User: The target is an HxlR family transcriptional regulator from Methanobacteriaceae.

Target sequence: MKKIKDYDDNCPIDDTLKLISKKWVIFIIRDIFLGKKQFSEFLEEKTLSNRVLTDTLKFMEDNDLITKQVFENDIKTEYSLTQKGFNLNKILYNMLEYGINEVNSGNLSEKQKEELLNEYETLFKIND

Starting antibody Fv, numbered sequentially along each chain: VH: QVQLQESGPGLVKPSQTLSLTCSFSGFSSFSFFFRDGWIRQPSGKGLEWLAYISYNDKTYYNPSLKSRLTISKDTSKNQVSLKITSVTAADTAVYFCARSEIGPFYYWGQGTLVTVSS VL: DIQMTQSTSSLSASVGDRVTITCRASQRIDIYLAWYQQKPGKAVKLLIYYTKKLHSGVPSRFSGSGSGTDYTLTISSLQQEDFATYFCQQVLSETRTFGQGTKLEIK

In silico complex, binder last:
Amino acid sequence: MKKIKDYDDNCPIDDTLKLISKKWVIFIIRDIFLGKKQFSEFLEEKTLSNRVLTDTLKFMEDNDLITKQVFENDIKTEYSLTQKGFNLNKILYNMLEYGINEVNSGNLSEKQKEELLNEYETLFKIND
Amino acid sequence: QVQLQESGPGLVKPSQTLSLTCSFSGFSSFSFFFRDGWIRQPSGKGLEWLAYISYNDKTYYNPSLKSRLTISKDTSKNQVSLKITSVTAADTAVYFCARSEIGPFYYWGQGTLVTVSS
Amino acid sequence: DIQMTQSTSSLSASVGDRVTITCRASQRIDIYLAWYQQKPGKAVKLLIYYTKKLHSGVPSRFSGSGSGTDYTLTISSLQQEDFATYFCQQVLSETRTFGQGTKLEIK
């Protein structure tokens, strides 16, 4: 029989999973592509606590997915994607496409699916 | 066919509460991106966004009107409602409901006129 | 709060003209701008979303452009049915602020 359980797997897929399978990381990347920049905006429409968000943003900074900018005069901090974070755009889009087409395939008409996917394609800068 | 239909009182006396309801039809499926909102337009003037509610019941209000606004939804009736307390003549407008998926409002009702008058 | 300004409240043009309507945001909104058309007594219609994407069924004579804070809606060859008021809207923040509108009158 084959030995399939003893892989010392240094697969690049696993490297990617270590970043995006941490809860909320991919959703914060999505939010930044949707134009959100501030801590309070990342909390919107989520059941995510301030502490969990703080820890998640720190993890994303430590892994070079986002940077933060402190704006003088406004006591305002804004987050933006690094190039490494930006390059998750196609993964994010493909996860949405699969969810819409395969997981929730009966929930939307074909026209509604097309409209939603076209909006996401634009927002995630897929064809730029 | 997708349809949004506003209903409201037509005429409301000053200081009373204005209540509006939007009924949605032709939407057959759950979407966690849907945001349902209210926009008003006084005669001869522009559009003023009032509020929206997301599919998970988070509410957002125009800051200048927030103290007087309440948006709610009844998922079983496929309806979204808006209340405006302590109305004055300045609240006389055509009221539209609208639905967005992510950002823009793709779907609009025809509007319903509400007049605030003694 | 993000303010949207359409400095021209009305303009007149003839059928066949190229018409440009402008919109300015009080802060950077990047692509997050939509254009709407409203004809008298009619429901509002989405024309353009995210600065330049035409909504389904919108004629190709409509186009959008801009970036940062300055945006335009262009009608390349004005038709009789294009008489309407046009609104811009920022879709970056949850407050969804509209411009004041530009009424297009056909001579």
């Amino acid at each position: 029989m084959k030995k399939i359980k003893d892989y010392d797997d240094n697969c690049p897929i696993d490297d990617t999973l270590k970043l995006i399978s941490k809860k909320w990381v991919i959703f914060i990347i999505r939010d930044i592509f949707l134009g959100k920049k501030q801590f309070s905006e990342f909390l919107e429409e989520k059941t995510l606590s301030n502490r969990v968000l703080t820890d998640t943003l720190k993890f994303m900074e430590d892994n070079d997915l986002i940077t933060k900018q402190v704006f003088e005069n406004d006591i305002k901090t804004e987050y933006s994607l690094t190039q490494k974070g930006f390059n998750l755009n196609k993964i994010l889009y493909n996860m949405l496409e699969y969810g819409i087409n395969e997981v929730n395939s009966g929930n939307l008409s074909e026209k509604q699916k097309e409209e939603l996917l076209n909006e996401y394609e634009t927002l995630f800068k897929i064809n730029d | 066919q997708v349809q949004l239909q506003e209903s409201g009182p037509g005429l409301v006396k000053p200081s009373q509460t204005l209540s509006l309801t939007c009924s949605f039809s032709g939407f057959s499926s759950f979407s966690f991106f849907f945001r349902d909102g209210w926009i008003r337009q006084p005669s001869g003037k522009g559009l003023e966004w009032l509020a929206y509610i997301s599919y998970n019941d988070k509410t957002y209000y125009n800051p200048s009107l927030k103290s007087r606004l309440t948006i709610s939804k009844d998922t079983s009736k496929n309806q979204v409602s808006l209340k405006i307390t302590s109305v004055t003549a300045a609240d006389t407008a055509v009221y539209f409901c609208a639905r967005s998926e992510i950002g823009p409002f793709y779907y609009w009702g025809q509007g319903t006129l509400v007049t605030v008058s003694s | 709060d993000i303010q949207m300004t359409q400095s021209t409240s009305s303009l007149s043009a003839s059928v066949g003209d190229r018409v440009t309507i402008t919109c300015r945001a009080s802060q950077r909104i990047d692509i997050y701008l939509a254009w709407y058309q409203q004809k008298p007594g009619k429901a509002v219609k989405l024309l353009i979303y995210y600065t330049k994407k035409l909504h389904s069924g919108v004629p190709s004579r409509f186009s959008g452009s801009g970036s940062g804070t300055d945006y335009t809606l262009t009608i390349s060859s004005l038709q009789q049915e294009d008489f309407a008021t046009y609104f811009c809207q920022q879709v970056l923040s949850e407050t969804r602020t509209f411009g004041q509108g530009t009424k297009l009158e056909i001579k």

Reply: The structures and binding changes discussed here are all computed predictions, not measurements.

User: The first round is heavy-chain Glu101Leu, in CDR-H3. The glutamate rests against target Leu116, close to Glu115 and Glu119. Would the antibody bind better or worse?

Reply: Better, by prediction, so this variant becomes the incumbent. Leucine keeps the contact with target Leu116 and also lies against Glu115. It probably helps by removing a negative charge from an acidic neighbourhood while adding nonpolar surface.

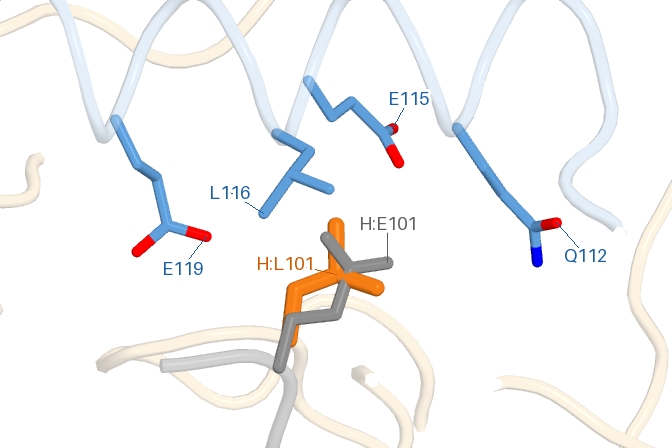
Heavy-chain Glu101Leu, with the old side chain in gray, the new in orange, and target Gln112, Glu115, Leu116 and Glu119 in blue. Throughout, dashed lines are the polar contacts of just the one model drawn; a bond that most other predictions lack is treated as absent in the text.

User: Next is heavy-chain Phe30Asn/Ile102His. Phe30 has no stable target contact, while Ile102 sits against target Leu116, Glu119, Tyr120 and Leu123. Summarise the consequence for binding.

Reply: Reduced binding is predicted, and the incumbent stays. Histidine reaches target Leu34 and hydrogen-bonds to Tyr120 but leaves Leu116, and heavy-chain Gly103 and Pro104 lose hold of target Glu119. A polar ring may suit this largely hydrophobic patch less well, though neither edit is tested alone.

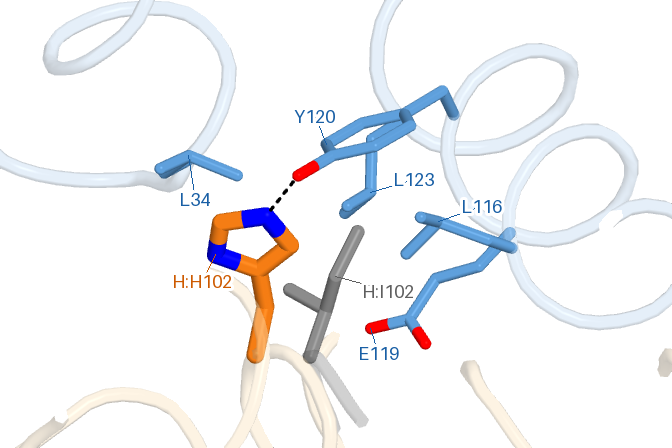
Heavy-chain Ile102His with target Leu34, Leu116, Glu119, Tyr120 and Leu123.

User: Heavy-chain Phe32, in CDR-H1, touches target Ser105. Is Phe32Thr expected to increase affinity?

Reply: No, little change is expected, and the edit is not kept. Threonine only grazes target Gly106, which suggests that the ring's contact contributes little.

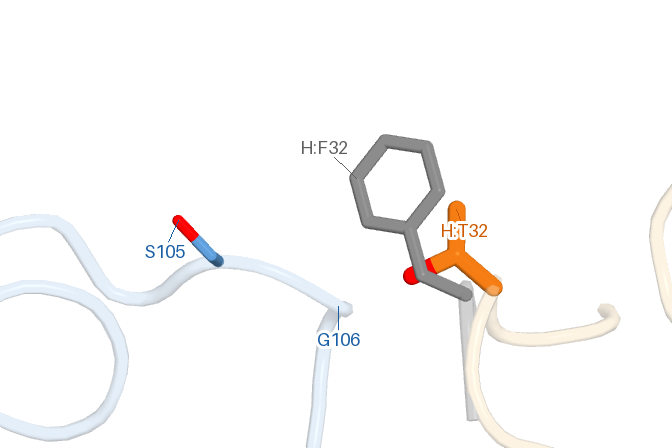
Heavy-chain Phe32Thr with target Ser105 and Gly106.

User: Heavy-chain Lys58, in CDR-H2, just brushes target Glu45. Does the antibody bind better with Lys58Tyr?

Reply: Yes, it is predicted to, and the edit joins the incumbent. Tyrosine lies against target Glu44 and Glu45 and hydrogen-bonds to the Glu45 backbone. Heavy-chain Ser54 and Asn56 also gain hydrogen bonds to that residue. The broad ring seems to support this target loop better than a flexible lysine, whose charge is complementary but forms no salt bridge.

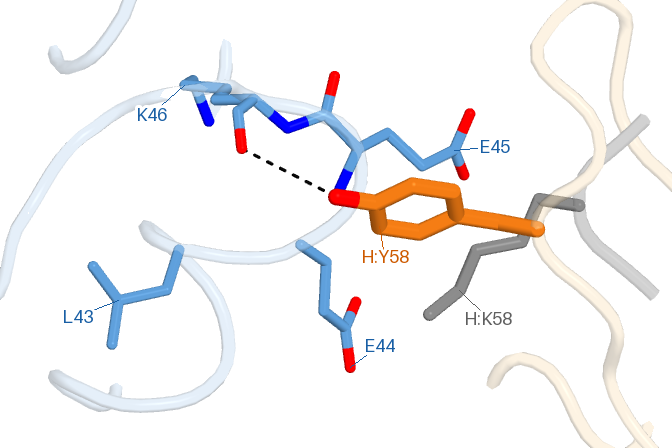
Heavy-chain Lys58Tyr with target Leu43, Glu44, Glu45 and Lys46.

User: Heavy-chain Phe33 contacts target Ile100, Gly106, Leu108, Leu116 and Tyr120, and heavy-chain Pro104 meets target Glu119. Is complex formation favoured or disfavoured by Phe33Leu/Pro104Asn?

Reply: Disfavoured in the prediction, so both edits are dropped. Leucine retains only target Leu116, while asparagine hydrogen-bonds to Glu119. Lost hydrophobic packing is a plausible cause, but removing proline could also loosen CDR-H3.

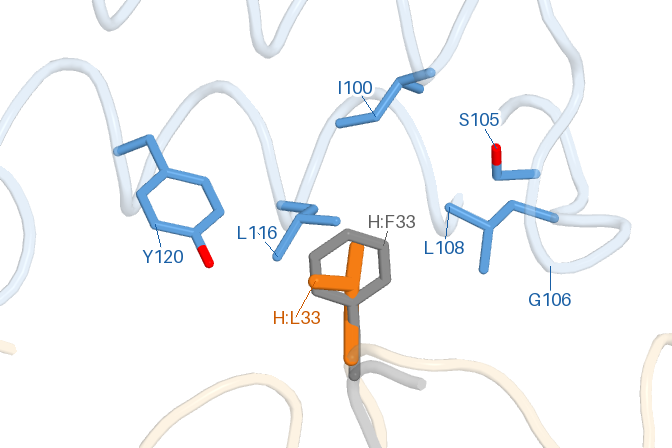
Heavy-chain Phe33Leu with target Ile100, Gly106, Leu108, Leu116 and Tyr120.

User: Heavy-chain Gly103 hydrogen-bonds through its backbone to target Glu119. Heavy-chain Tyr106 bonds to that glutamate too, and leans on it and target Glu115. Would binding be better or worse after Gly103Asn/Tyr106Ser?

Reply: Neither, it is predicted to be similar, and the incumbent stands. Asparagine skims target Glu119 and Leu123, and serine makes no lasting contact. The lost hydrogen bonds appear dispensable, perhaps because other antibody residues still engage target Glu119.

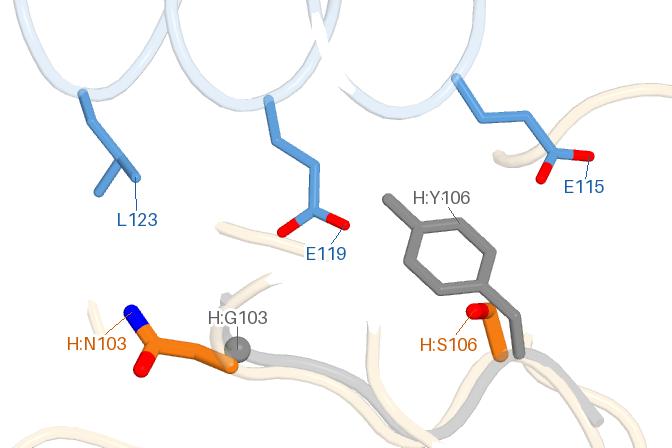
Heavy-chain Gly103Asn/Tyr106Ser with target Glu115, Glu119 and Leu123.

User: Heavy-chain Tyr106Lys replaces that same tyrosine beside target Glu115 and Glu119. What is the consequence?

Reply: Computed binding is essentially unaltered, so tyrosine stays. Lysine forms a salt bridge with target Glu119 and a hydrogen bond to the Glu115 backbone, while some CDR-H1 contacts disappear. The new charge pair may only repay the cost of shedding water and losing the ring.

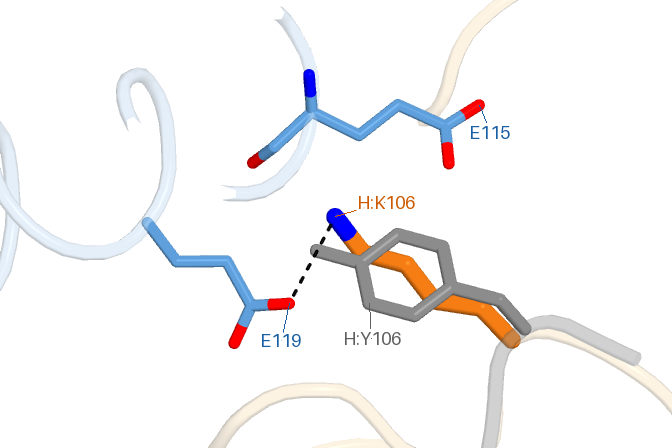
Heavy-chain Tyr106Lys with target Glu115 and Glu119.

User: Heavy-chain Ser28, in CDR-H1, hydrogen-bonds to target Asn107. Should Ser28Lys increase affinity?

Reply: No, it is expected to stay about level, and the edit is set aside. Lysine hardly reaches target Asn107, so the serine's bond probably matters little.

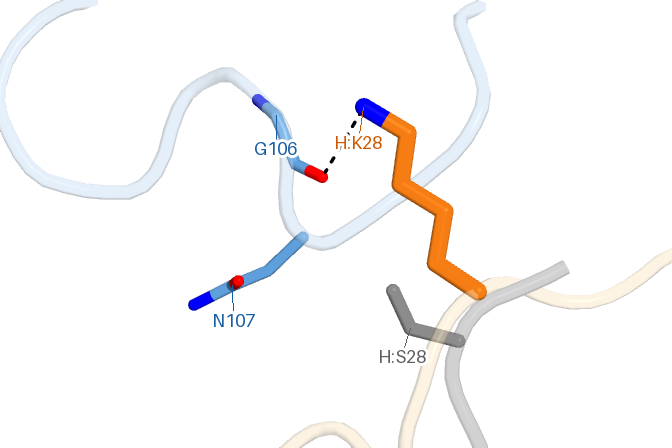
Heavy-chain Ser28Lys with target Gly106 and Asn107.

User: Heavy-chain Asn56, in CDR-H2, hydrogen-bonds to the backbone of target Glu45. Is binding better with Asn56Lys?

Reply: No, it is modelled as about the same, and asparagine remains. Lysine makes only glancing contact with target Glu45. Neighbouring CDR-H2 contacts are lost as heavy-chain Phe32 gains others, so the changes may cancel. A positive charge near this acidic loop is apparently not enough.

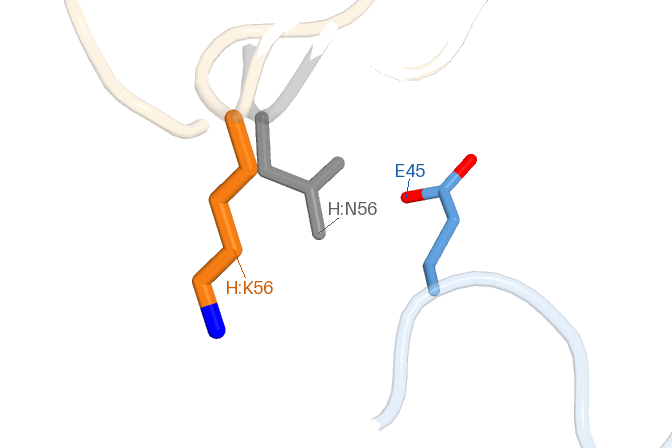
Heavy-chain Asn56Lys with target Glu45.

User: Light-chain Tyr49, a framework residue, rests on target Glu119. Does Tyr49Pro favour or disfavour the complex?

Reply: It is predicted to disfavour it, and the incumbent is unchanged. Proline has no persistent target contact, and several heavy-chain CDR-H1 contacts also go. Besides removing the aromatic ring, proline may distort the strand leading into CDR-L2, since it lacks a backbone hydrogen-bond donor.

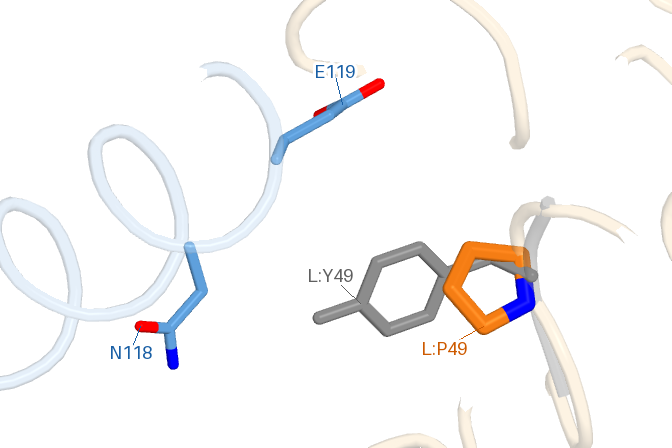
Light-chain Tyr49Pro with target Asn118 and Glu119.

User: Heavy-chain Phe27, in CDR-H1, lies against target Gln112. Would the antibody bind better or worse after Phe27Trp?

Reply: Neither, according to the prediction, so the edit is not carried forward. Tryptophan meets the same target Gln112, and its larger ring seems to find nothing more to hold.

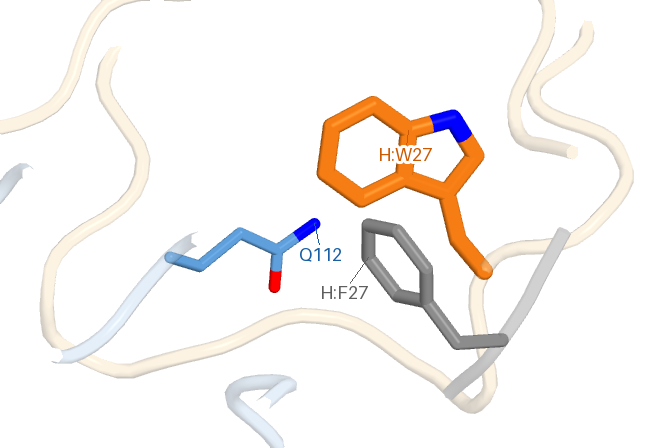
Heavy-chain Phe27Trp with target Gln112.

User: Now light-chain Tyr32Val/Tyr50Asn. Tyr32, in CDR-L1, hydrogen-bonds to the backbone of target Phe33 and Gly35 and touches Leu34, Gly35 and Leu123. Light-chain Tyr50, in CDR-L2, hydrogen-bonds to target Glu119 and covers it, Thr122 and Leu123. Summarise the effect.

Reply: Predicted binding is reduced, and both tyrosines stay. Valine scarcely reaches target Leu34 and Leu123, while asparagine keeps Thr122 and Leu123 but loses Glu119. The shorter side chains probably cannot span the same gaps, although this round cannot divide the loss between them.

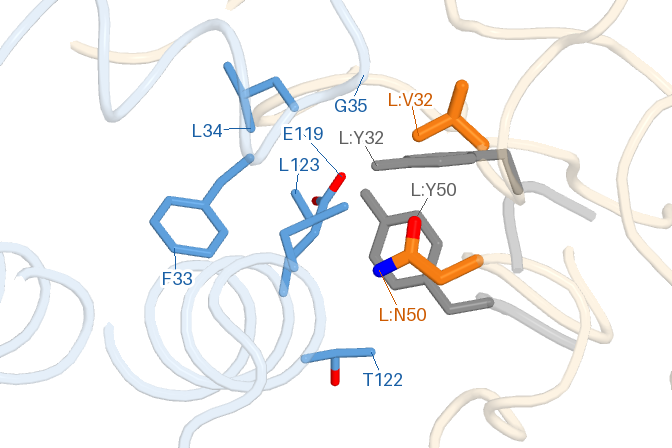
Light-chain Tyr32Val/Tyr50Asn with target Phe33, Leu34, Gly35, Glu119, Thr122 and Leu123.

User: Heavy-chain Tyr106Asn/light-chain Tyr50Lys replaces two tyrosines that hydrogen-bond to target Glu119. Is an increase in affinity expected?

Reply: No, a large decrease is expected, and the incumbent holds. The variant has no reliably predicted placement on the target, so contacts cannot explain the result. Losing both rings around target Glu119 may be too much, or lysine may sit badly beside Thr122 and Leu123.

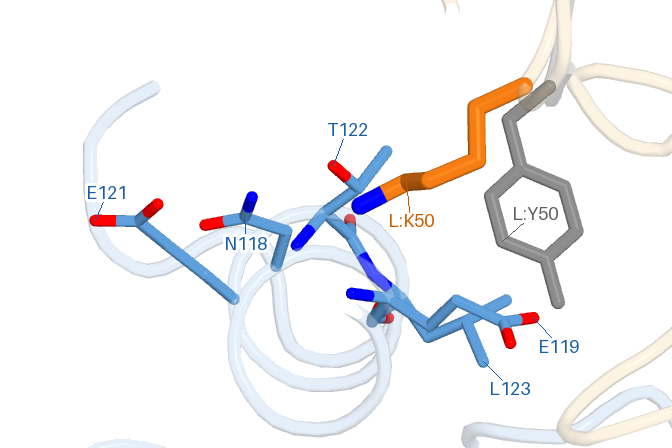
Light-chain Tyr50Lys laid onto the incumbent's pose, with target Glu119, Thr122 and Leu123.

User: Heavy-chain Ser28Pro returns to the serine that bonds to target Asn107. Does the antibody bind better?

Reply: No, predicted binding is much the same, and serine is retained. Proline only brushes target Asn107, and some nearby CDR-H1 contacts lapse. As with lysine, this points to a tolerant position.

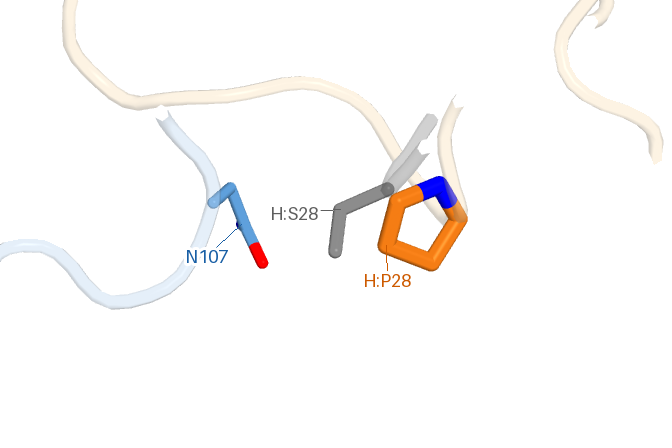
Heavy-chain Ser28Pro with target Asn107.

User: Consider heavy-chain Gly103Gln/light-chain Glu94Ser. The glycine's backbone bonds to target Glu119, and the CDR-L3 glutamate sits near target Glu44. Is complex formation favoured or disfavoured?

Reply: Favoured, as modelled, and both edits enter the incumbent. Glutamine preserves the backbone bond to target Glu119 and adds packing against Leu34. Serine makes little contact with target Glu44 but removes a like charge beside it. Added packing, relief of repulsion or both could account for the gain.

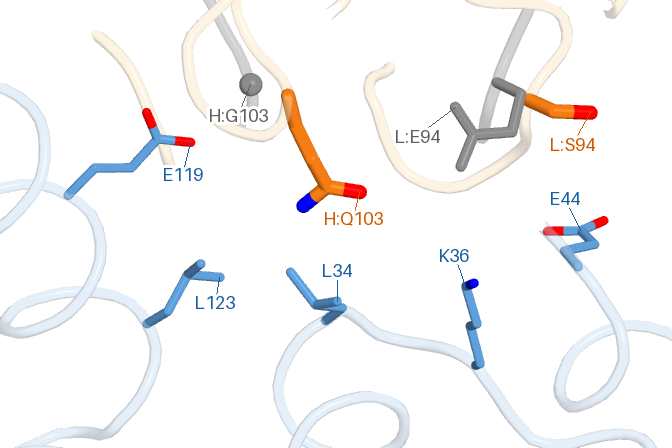
Heavy-chain Gly103Gln/light-chain Glu94Ser with target Leu34, Lys36, Glu44, Glu119 and Leu123.

User: Light-chain Tyr50 still contacts target Glu119, Thr122 and Leu123. Would binding be better or worse after Tyr50Ile?

Reply: Neither, it is expected to be similar, so the incumbent keeps tyrosine. Isoleucine gives up target Glu119 but stays against Thr122 and Leu123, suggesting that nonpolar bulk is sufficient here without the hydrogen bond.

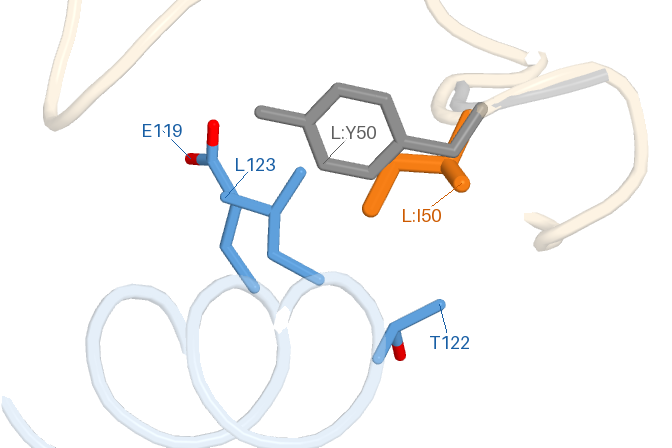
Light-chain Tyr50Ile with target Glu119, Thr122 and Leu123.

User: Which design ranks best overall?

Reply: The one carrying heavy-chain Lys58Tyr/Glu101Leu/Gly103Gln and light-chain Glu94Ser. It is predicted to bind far better than the start, with a confidently modelled interface.

Its sequence: VH: QVQLQESGPGLVKPSQTLSLTCSFSGFSSFSFFFRDGWIRQPSGKGLEWLAYISYNDYTYYNPSLKSRLTISKDTSKNQVSLKITSVTAADTAVYFCARSLIQPFYYWGQGTLVTVSS VL: DIQMTQSTSSLSASVGDRVTITCRASQRIDIYLAWYQQKPGKAVKLLIYYTKKLHSGVPSRFSGSGSGTDYTLTISSLQQEDFATYFCQQVLSSTRTFGQGTKLEIK

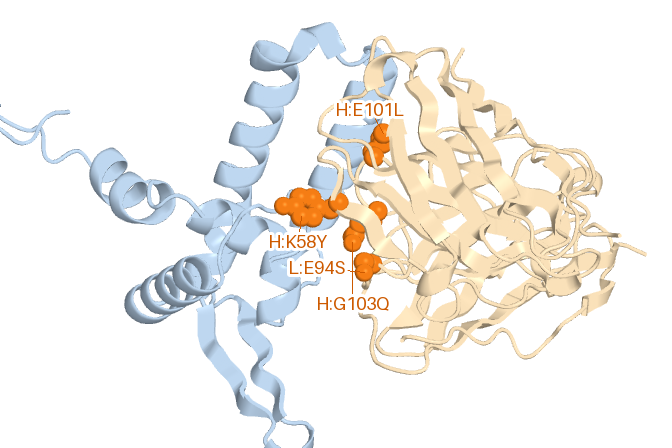
The whole final complex, with the target pale blue, the antibody pale orange and the side chains that differ from the start as orange spheres.

User: What does this target want from a binder?

Reply: The predictions favour uncharged packing against an acidic surface with hydrophobic patches. Along the target helix bearing Glu115, Leu116, Glu119 and Leu123, that means leucine rather than glutamate at heavy-chain 101. Paired edits also support keeping heavy-chain Phe33, Ile102 and Pro104. Light-chain Tyr49 is worth retaining, while light-chain 50 accepts tyrosine or isoleucine.

At target Glu44 and Glu45, they favour tyrosine at heavy-chain 58, alongside a salt bridge from heavy-chain Arg35 and hydrogen bonds from heavy-chain Tyr52 and Tyr60, three residues that no round varies. Near target Leu34 and Gly35, the preferred design has light-chain Tyr32 and heavy-chain Gln103, the latter tested only together with a neutral serine at light-chain 94.

They argue against acidic side chains facing the target's glutamates, proline at light-chain 49, and removing interface tyrosines two at a time. Lysine at heavy-chain 28, 56 or 106 brings no predicted gain, so close fit and avoiding repulsion appear more useful than added positive charge.